# Editing a minibinder against a HAD domain-containing protein

The target was a HAD domain-containing protein from Cupriavidus, of which the sequence used here may represent a single domain. Its binding site combined a largely hydrophobic helical patch with neighbouring loops.

Target sequence: MKNCERIRIFLNIEGVLVPCGAGLPPIDAESDEGRRYWRWSPLLIDLVNRFDSAIVLRTSLLLMLPLDGFTSRMPIELARRVEGATEPIGKPRMSGLLRTATQYEVIARYVRAKRFKCWCVLDDREEGWSRDNAWRLIRTNPELGLSDDSPLSQLWKILEKLQSNVKS

Starting minibinder, 88 residues: SEAEKEFERMYENLKELMELARKAYAKAEAAGEKELAKKLAKLMFKTYGAYEAGDAERFFRLYRKLKDIAERVLKAPPEELHKLTPEV

Backbone model:
Amino acid sequence: MKNCERIRIFLNIEGVLVPCGAGLPPIDAESDEGRRYWRWSPLLIDLVNRFDSAIVLRTSLLLMLPLDGFTSRMPIELARRVEGATEPIGKPRMSGLLRTATQYEVIARYVRAKRFKCWCVLDDREEGWSRDNAWRLIRTNPELGLSDDSPLSQLWKILEKLQSNVKS
Amino acid sequence: SEAEKEFERMYENLKELMELARKAYAKAEAAGEKELAKKLAKLMFKTYGAYEAGDAERFFRLYRKLKDIAERVLKAPPEELHKLTPEV
């Protein structure tokens, strides 16, 4: 039985669940084309179910589709876990001209606003990560995504760590 | 500062552009204009990439190009969309 906060996974799509350059998801995730598109998603589905995790989308694909349109194209086992999304267009840092917020900065603002304590990030990029929070990032090789054993094993370990903190 | 205000204005203008471009993309996709939709998506990602990199000259060039084609797509009837070819 859970005693406290649900774990949040900030989830990029390209390079994580699908190959880079795969484009927009097909309308029907359960078609042959949809299954080819989402082919690494079953690996994540098992983990989010085991740890009863929520998903916050962090993907540039939301430039092309609004959140409802995007989630309607996801496998249902992941779509039902999506509780929100970060802004796909990073707001600039106030201290710098023409410098946009890094993906970490966007996530950190979301975490601060929601007051999340139990969160991790699944992404193929690592720009701007602070030393204090670098352990929360599970970085994939964008050509392999979650089919690579290392990030999947790291995700498992981080979810266990976060789950232990939730129970304590 | 005036520079911070200008950059915030640019951010809001970019958000408006992407909403406009998204509608143009949806219209092209619904009309079965796969090449036009693909070119719109490519231009949207390039424009955002220039913004993210802080490449102001490339950003404004791409911004104007994207705005122009998006407005033309939205204005044209669906049967005329095949005539629209964004310059690559």

The starting binder met the site with its first two helices. Binder Arg22, Tyr25 and Phe45 gathered around the target's Met64, while Phe7, Tyr11, Tyr48 and Tyr51 lay along the target loop running from Pro88 to Thr100. All structures and outcomes described here came from computation, and none was measured experimentally. Each round made one edit to the working design, the best found up to that point, and was compared with it.

## Tyrosine 51 to threonine

Changing tyrosine 51 to threonine left predicted binding about the same. From the binder's second helix, the tyrosine had hydrogen bonded to the backbone of target Gly90 and rested against Thr100. Threonine instead made a main-chain hydrogen bond with Thr100. Binder Glu8 also gained a salt bridge to target Lys91, and Tyr11 a hydrogen bond to the Ile89 backbone, which may have offset the loss. The edit was not kept.

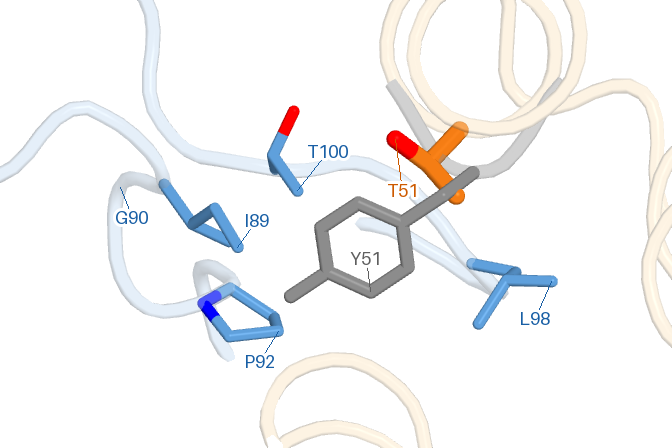
Binder tyrosine 51 (old side chain, gray) and threonine (new, orange) are shown with target residues in blue, including Gly90 and Thr100. Throughout, dashed lines are the polar contacts of just the one model drawn; a bond that most other predictions lack is treated as absent in the text.

## Arginine 22 to isoleucine

With arginine 22 changed to isoleucine, the design was predicted to bind worse, and the edit was dropped. This first-helix arginine had donated hydrogen bonds to the backbone of target Leu62 and Leu63 while lying against Leu63 and Met64. The variant could not be placed reliably on the target, possibly because isoleucine lacks both the reach and the donor groups.

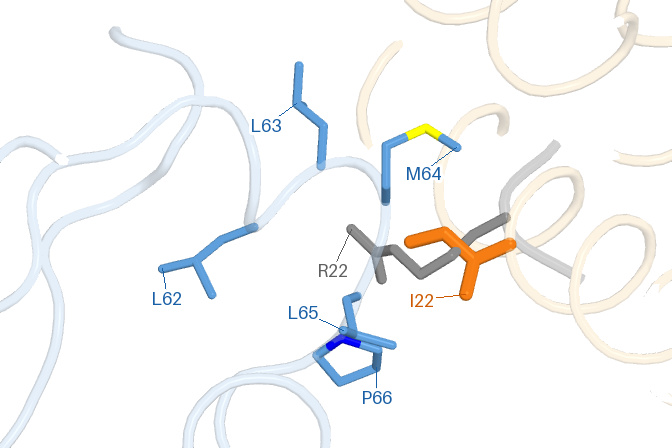
Arginine 22 to isoleucine is shown with target Leu62, Leu63 and Met64.

## Leucine 14 to methionine

Editing leucine 14 to methionine made little difference to computed binding. Both hydrophobic side chains met target Ile89 from the first helix, so the exchange appeared conservative. Leucine stayed.

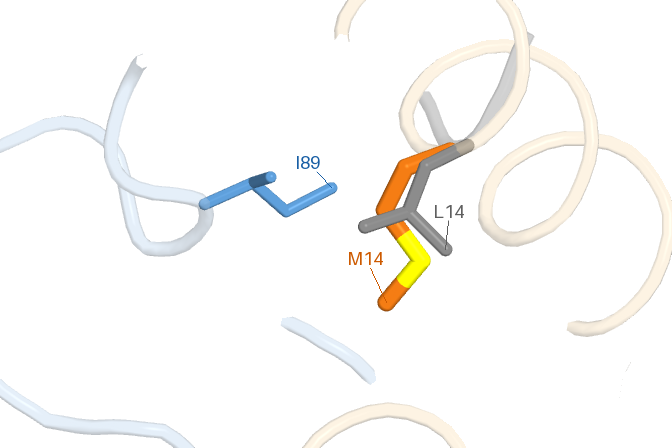
Leucine 14 to methionine is shown beside target Ile89.

## Tyrosine 48 to histidine

When tyrosine 48 was changed to histidine, computed binding went up sharply. Both rings, projecting from the second helix, touched target Leu63 and Ile89 and hydrogen bonded to the Pro88 backbone, so the contacts alone did not explain the gain. The smaller ring may have fitted more comfortably between the target's helix and loop. His48 entered the working design.

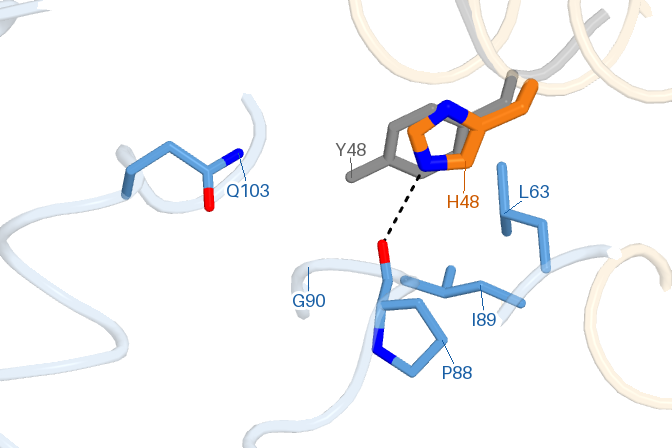
Tyrosine 48 to histidine is shown among target Leu63, Pro88 and Ile89.

## Glutamate 52 to threonine

The edit of glutamate 52 to threonine lowered computed binding and was set aside. Glutamate, in the second helix, had leaned on target Thr100, whereas threonine only grazed it. So small a change was an uncertain explanation, and threonine's β-branched shape, which suits helices poorly, may have contributed.

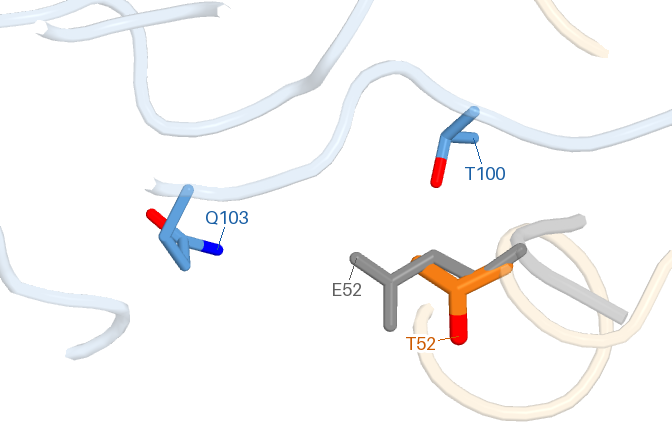
Glutamate 52 to threonine is shown near target Thr100 and Gln103.

## Glutamate 29 to proline

Changing glutamate 29 to proline gave a design predicted to bind worse. The glutamate had formed a salt bridge from the first helix to target Arg73, and proline kept no consistent contact with the target. Either the missing charge pair or proline's disruption of the helix could have been responsible. Glutamate was retained.

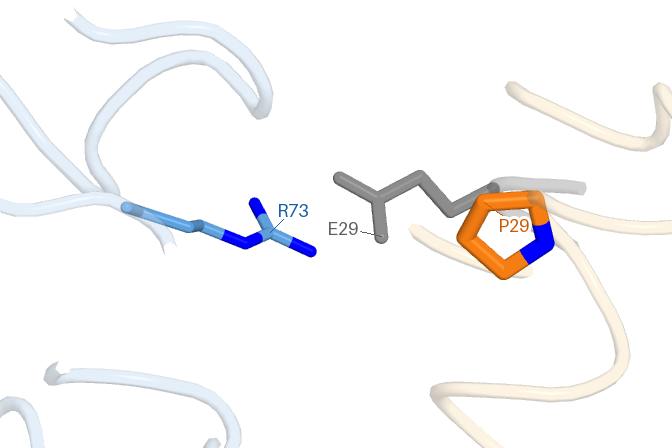
Glutamate 29 to proline is shown opposite target Arg73.

## Tyrosine 11 to tryptophan

Computed binding fell steeply when tyrosine 11 was changed to tryptophan. The first-helix tyrosine had lain along the target loop from Ile89 to Pro92, but the variant had no dependable binding orientation. The larger indole ring was probably too bulky for that space, and the edit was discarded.

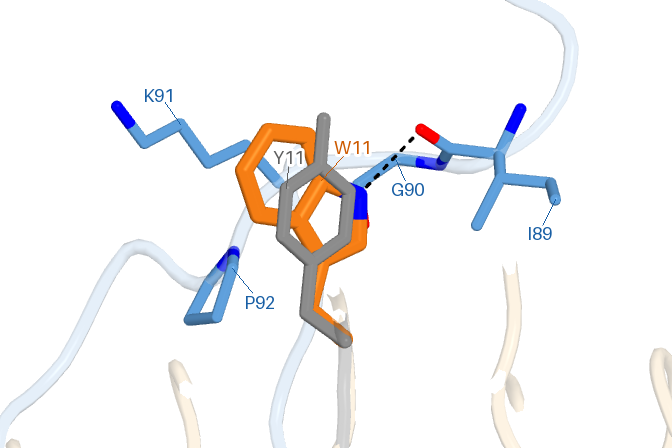
Tyrosine 11 to tryptophan is shown against target Ile89, Gly90, Lys91 and Pro92.

## Arginine 22 to tyrosine

The design carrying arginine 22 to tyrosine was predicted to bind far worse and was not pursued. The hydrogen bonds to the backbone of target Leu62 and Leu63 disappeared, and the ring settled against Leu65 and Pro66. The binder also shifted, separating its Glu8 from target Met94 and its Met18 from Ile89. Together with the isoleucine result, this suggested that arginine's bonds helped hold the binder in register.

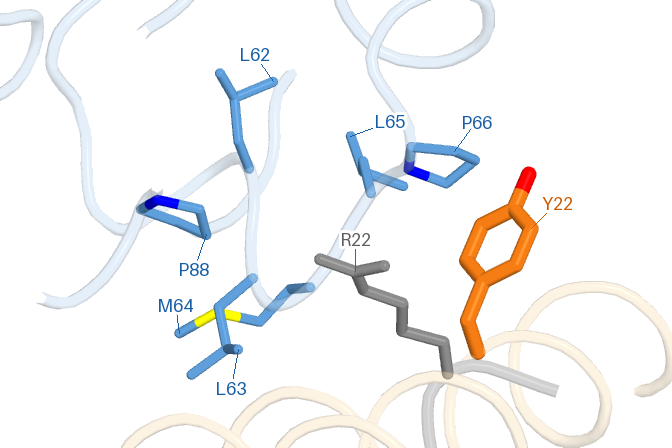
Arginine 22 to tyrosine is shown with the target segment from Leu62 to Pro66.

## Tyrosine 51 to phenylalanine

Editing tyrosine 51 to phenylalanine sent computed binding far down, and tyrosine was kept. The ring still touched target Ile89 and Thr100, but without a hydroxyl it could not bond to the Gly90 backbone. Binder Glu8, Tyr11 and Met18 also lost contacts along the loop. The hydroxyl appeared to be an anchor here, although the earlier threonine variant, in a design still carrying Tyr48, had managed without it.

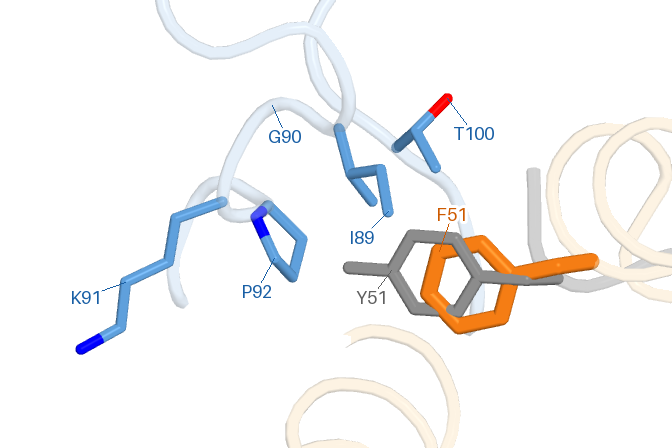
Tyrosine 51 to phenylalanine is shown with target Ile89, Gly90 and Thr100.

## Methionine 18 to phenylalanine

Predicted binding held roughly level after methionine 18 was changed to phenylalanine. This first-helix methionine had touched target Ile89, and the ring reached Leu63 as well. The wider hydrophobic contact brought no clear benefit, so the working design was unchanged.

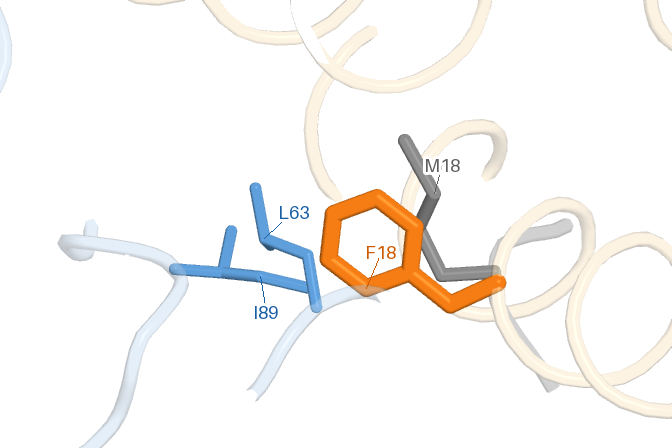
Methionine 18 to phenylalanine is shown between target Leu63 and Ile89.

## Tyrosine 51 to leucine

With tyrosine 51 changed to leucine, the design was predicted to bind much worse, and the edit was rejected. Leucine gave up target Ile89 and the Gly90 hydrogen bond, lying instead against Leu98, Arg99 and Thr100. It produced the same new polar interactions as threonine had, including the main-chain bond to Thr100, so those could not be assumed to replace the tyrosine's anchor. The contacts left the difference unexplained, though only leucine was tried alongside His48.

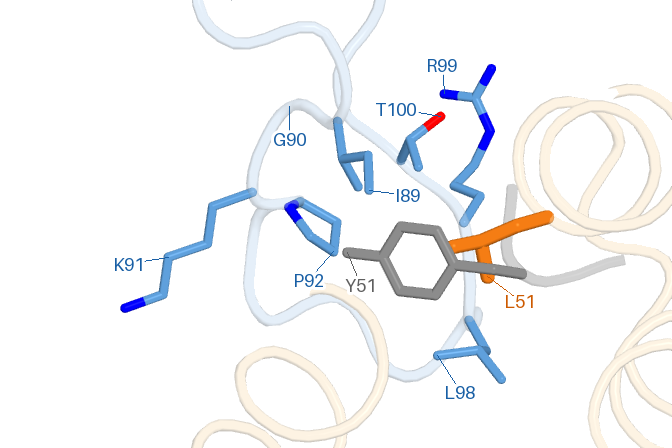
Tyrosine 51 to leucine is shown with target Gly90, Leu98, Arg99 and Thr100.

## Glycine 54 to valine

Changing glycine 54 to valine raised computed binding greatly. The glycine, in a loop just beyond the second helix, had made no lasting contact with the target. Valine supplied a compact hydrophobic group against target Leu98, while binder Phe7 gained contacts with Met94 and Thr100. The edit plausibly completed a nonpolar cluster at this end of the interface, and Val54 joined His48 in the working design.

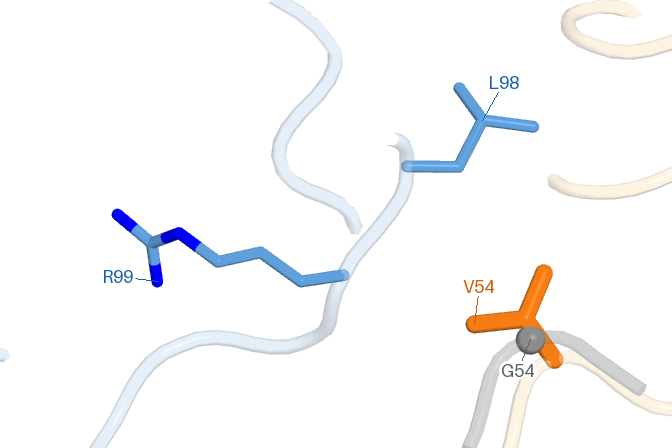
Glycine 54 to valine is shown beside target Leu98 and Arg99.

## Glutamate 52 to aspartate

The edit of glutamate 52 to aspartate had no clear effect on predicted binding. Glutamate now only brushed target Thr100, whereas the shorter aspartate pressed against it and formed a hydrogen bond. That bond may have gained little over hydrogen bonding to water, and the edit was not adopted.

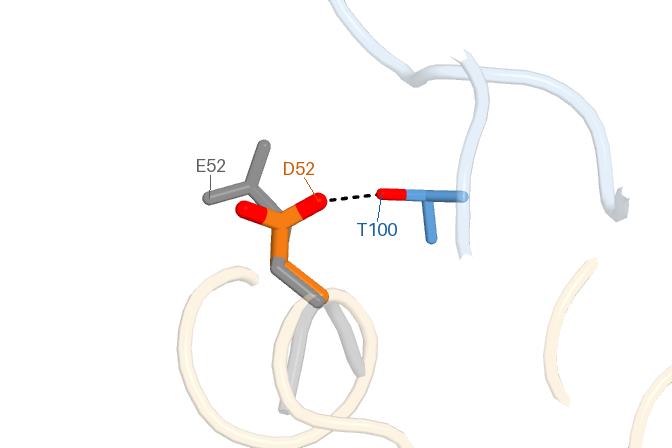
Glutamate 52 to aspartate is shown next to target Thr100.

## Glutamate 52 to glutamine

Computed binding stayed much the same when glutamate 52 became glutamine. Both side chains made only marginal contact with target Thr100, suggesting that the negative charge mattered little. Glutamate remained.

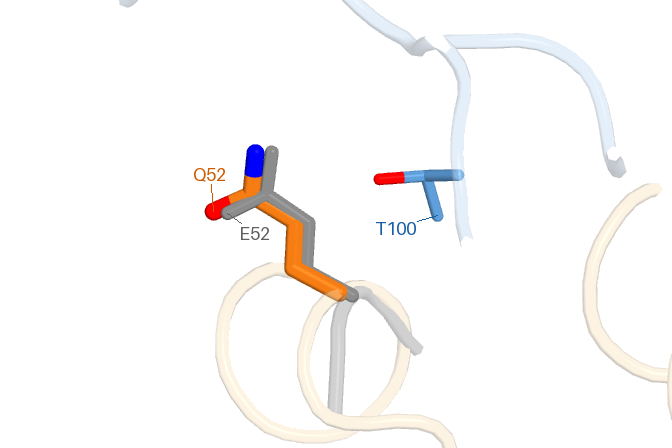
Glutamate 52 to glutamine is shown with target Thr100.

## Tyrosine 11 to isoleucine

Changing tyrosine 11 to isoleucine produced a design predicted to bind far worse, which was abandoned. Isoleucine still reached target Lys91 and Pro92 but no longer Ile89. Binder Met18 also lost Ile89, and Phe7 lost Arg99 and Thr100. A short, branched side chain apparently could not span the loop as the flat ring had.

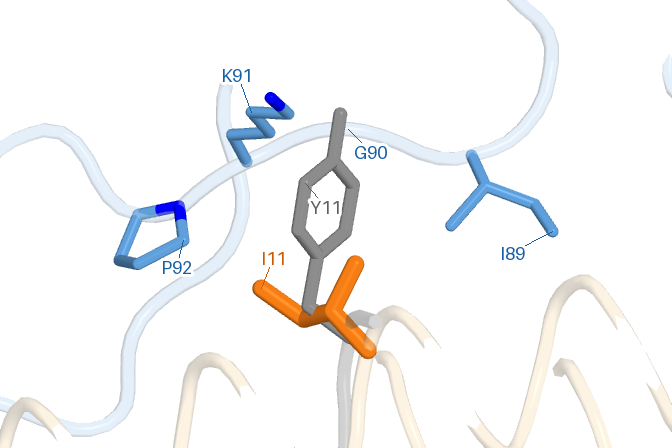
Tyrosine 11 to isoleucine is shown against target Ile89, Lys91 and Pro92.

## Glutamate 52 to serine

Editing glutamate 52 to serine left computed binding essentially unchanged, and serine was not kept. Like glutamate, it scarcely met target Thr100. Since so short a side chain was tolerated, threonine's earlier penalty may have reflected its branching, or the absence of Val54 in that round.

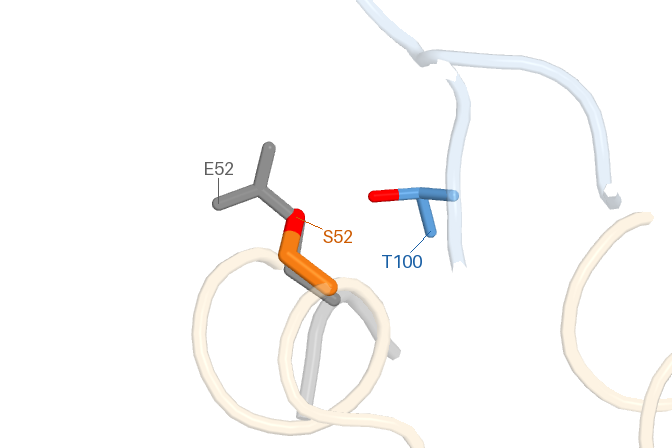
Glutamate 52 to serine is shown near target Thr100.

## Tyrosine 11 to phenylalanine

The variant with tyrosine 11 changed to phenylalanine was predicted to bind about as well as the working design. The ring preserved the contacts with target Ile89, Lys91 and Pro92. In contrast to position 51, the hydroxyl seemed dispensable, with ring size and shape doing the work. Tyrosine stayed in place.

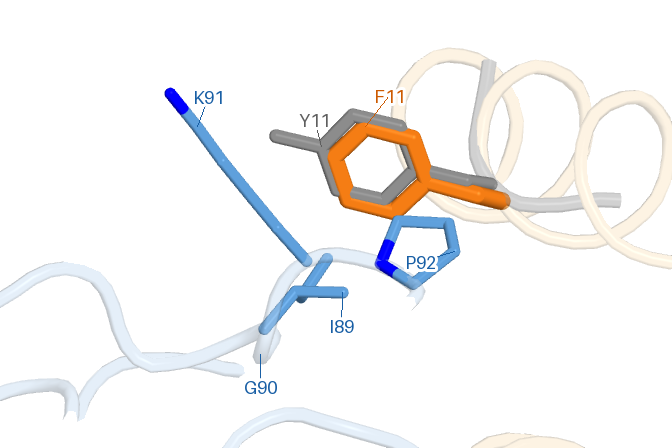
Tyrosine 11 to phenylalanine is shown along target Ile89, Lys91 and Pro92.

## Methionine 18 to lysine

Computed binding went up when methionine 18 was changed to lysine, and the edit was carried forward. Lysine kept the contact with target Ile89 and added Leu63, while binder Ala21 and Tyr25 came against Met64 and Arg22 reached Pro66. Phenylalanine had touched the same residues from position 18 without benefit, albeit before Val54, so packing alone did not account for the gain. Lysine's flexible chain may have covered the patch while leaving its charged tip in water.

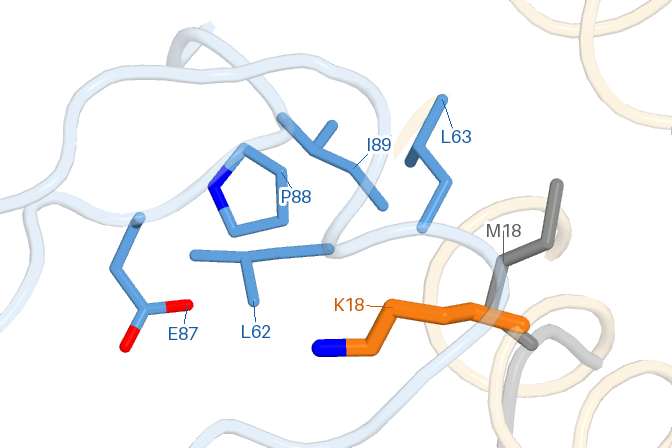
Methionine 18 to lysine is shown with target Leu63, Glu87 and Ile89.

## The resulting design

The best design overall carried three edits: tyrosine 48 to histidine, glycine 54 to valine and methionine 18 to lysine. It was predicted to bind far better than the starting design, and its interface was modelled with confidence.

Final sequence: SEAEKEFERMYENLKELKELARKAYAKAEAAGEKELAKKLAKLMFKTHGAYEAVDAERFFRLYRKLKDIAERVLKAPPEELHKLTPEV

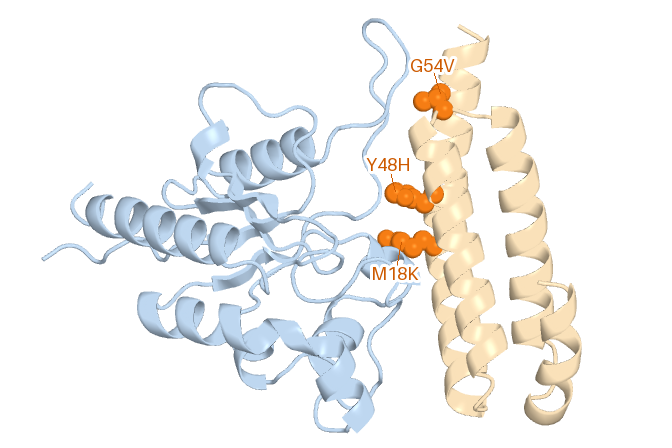
The final complex is shown with the target in pale blue, the binder in pale orange and the side chains that differ from the start as orange spheres.

## What the target wants from a binder

The predictions favored nonpolar cover for the target's Leu63, Met64, Ile89 and Leu98, combined with hydrogen bonds to its backbone. Those bonds came from arginine at binder position 22 to Leu62, histidine at 48 to Pro88 and tyrosine at 51 to Gly90. Position 11 called for a tyrosine or phenylalanine ring along the loop, 54 for a small hydrophobe such as valine, and 18 for lysine over methionine. Glutamate suited position 29, opposite target Arg73. Binder Phe7, Tyr25 and Phe45 also supplied packing but were never varied.

Position 14 accepted leucine or methionine, and 52 accepted several polar side chains. The predictions argued against isoleucine or tyrosine at 22, tryptophan or isoleucine at 11, phenylalanine or leucine at 51, proline at 29 and threonine at 52.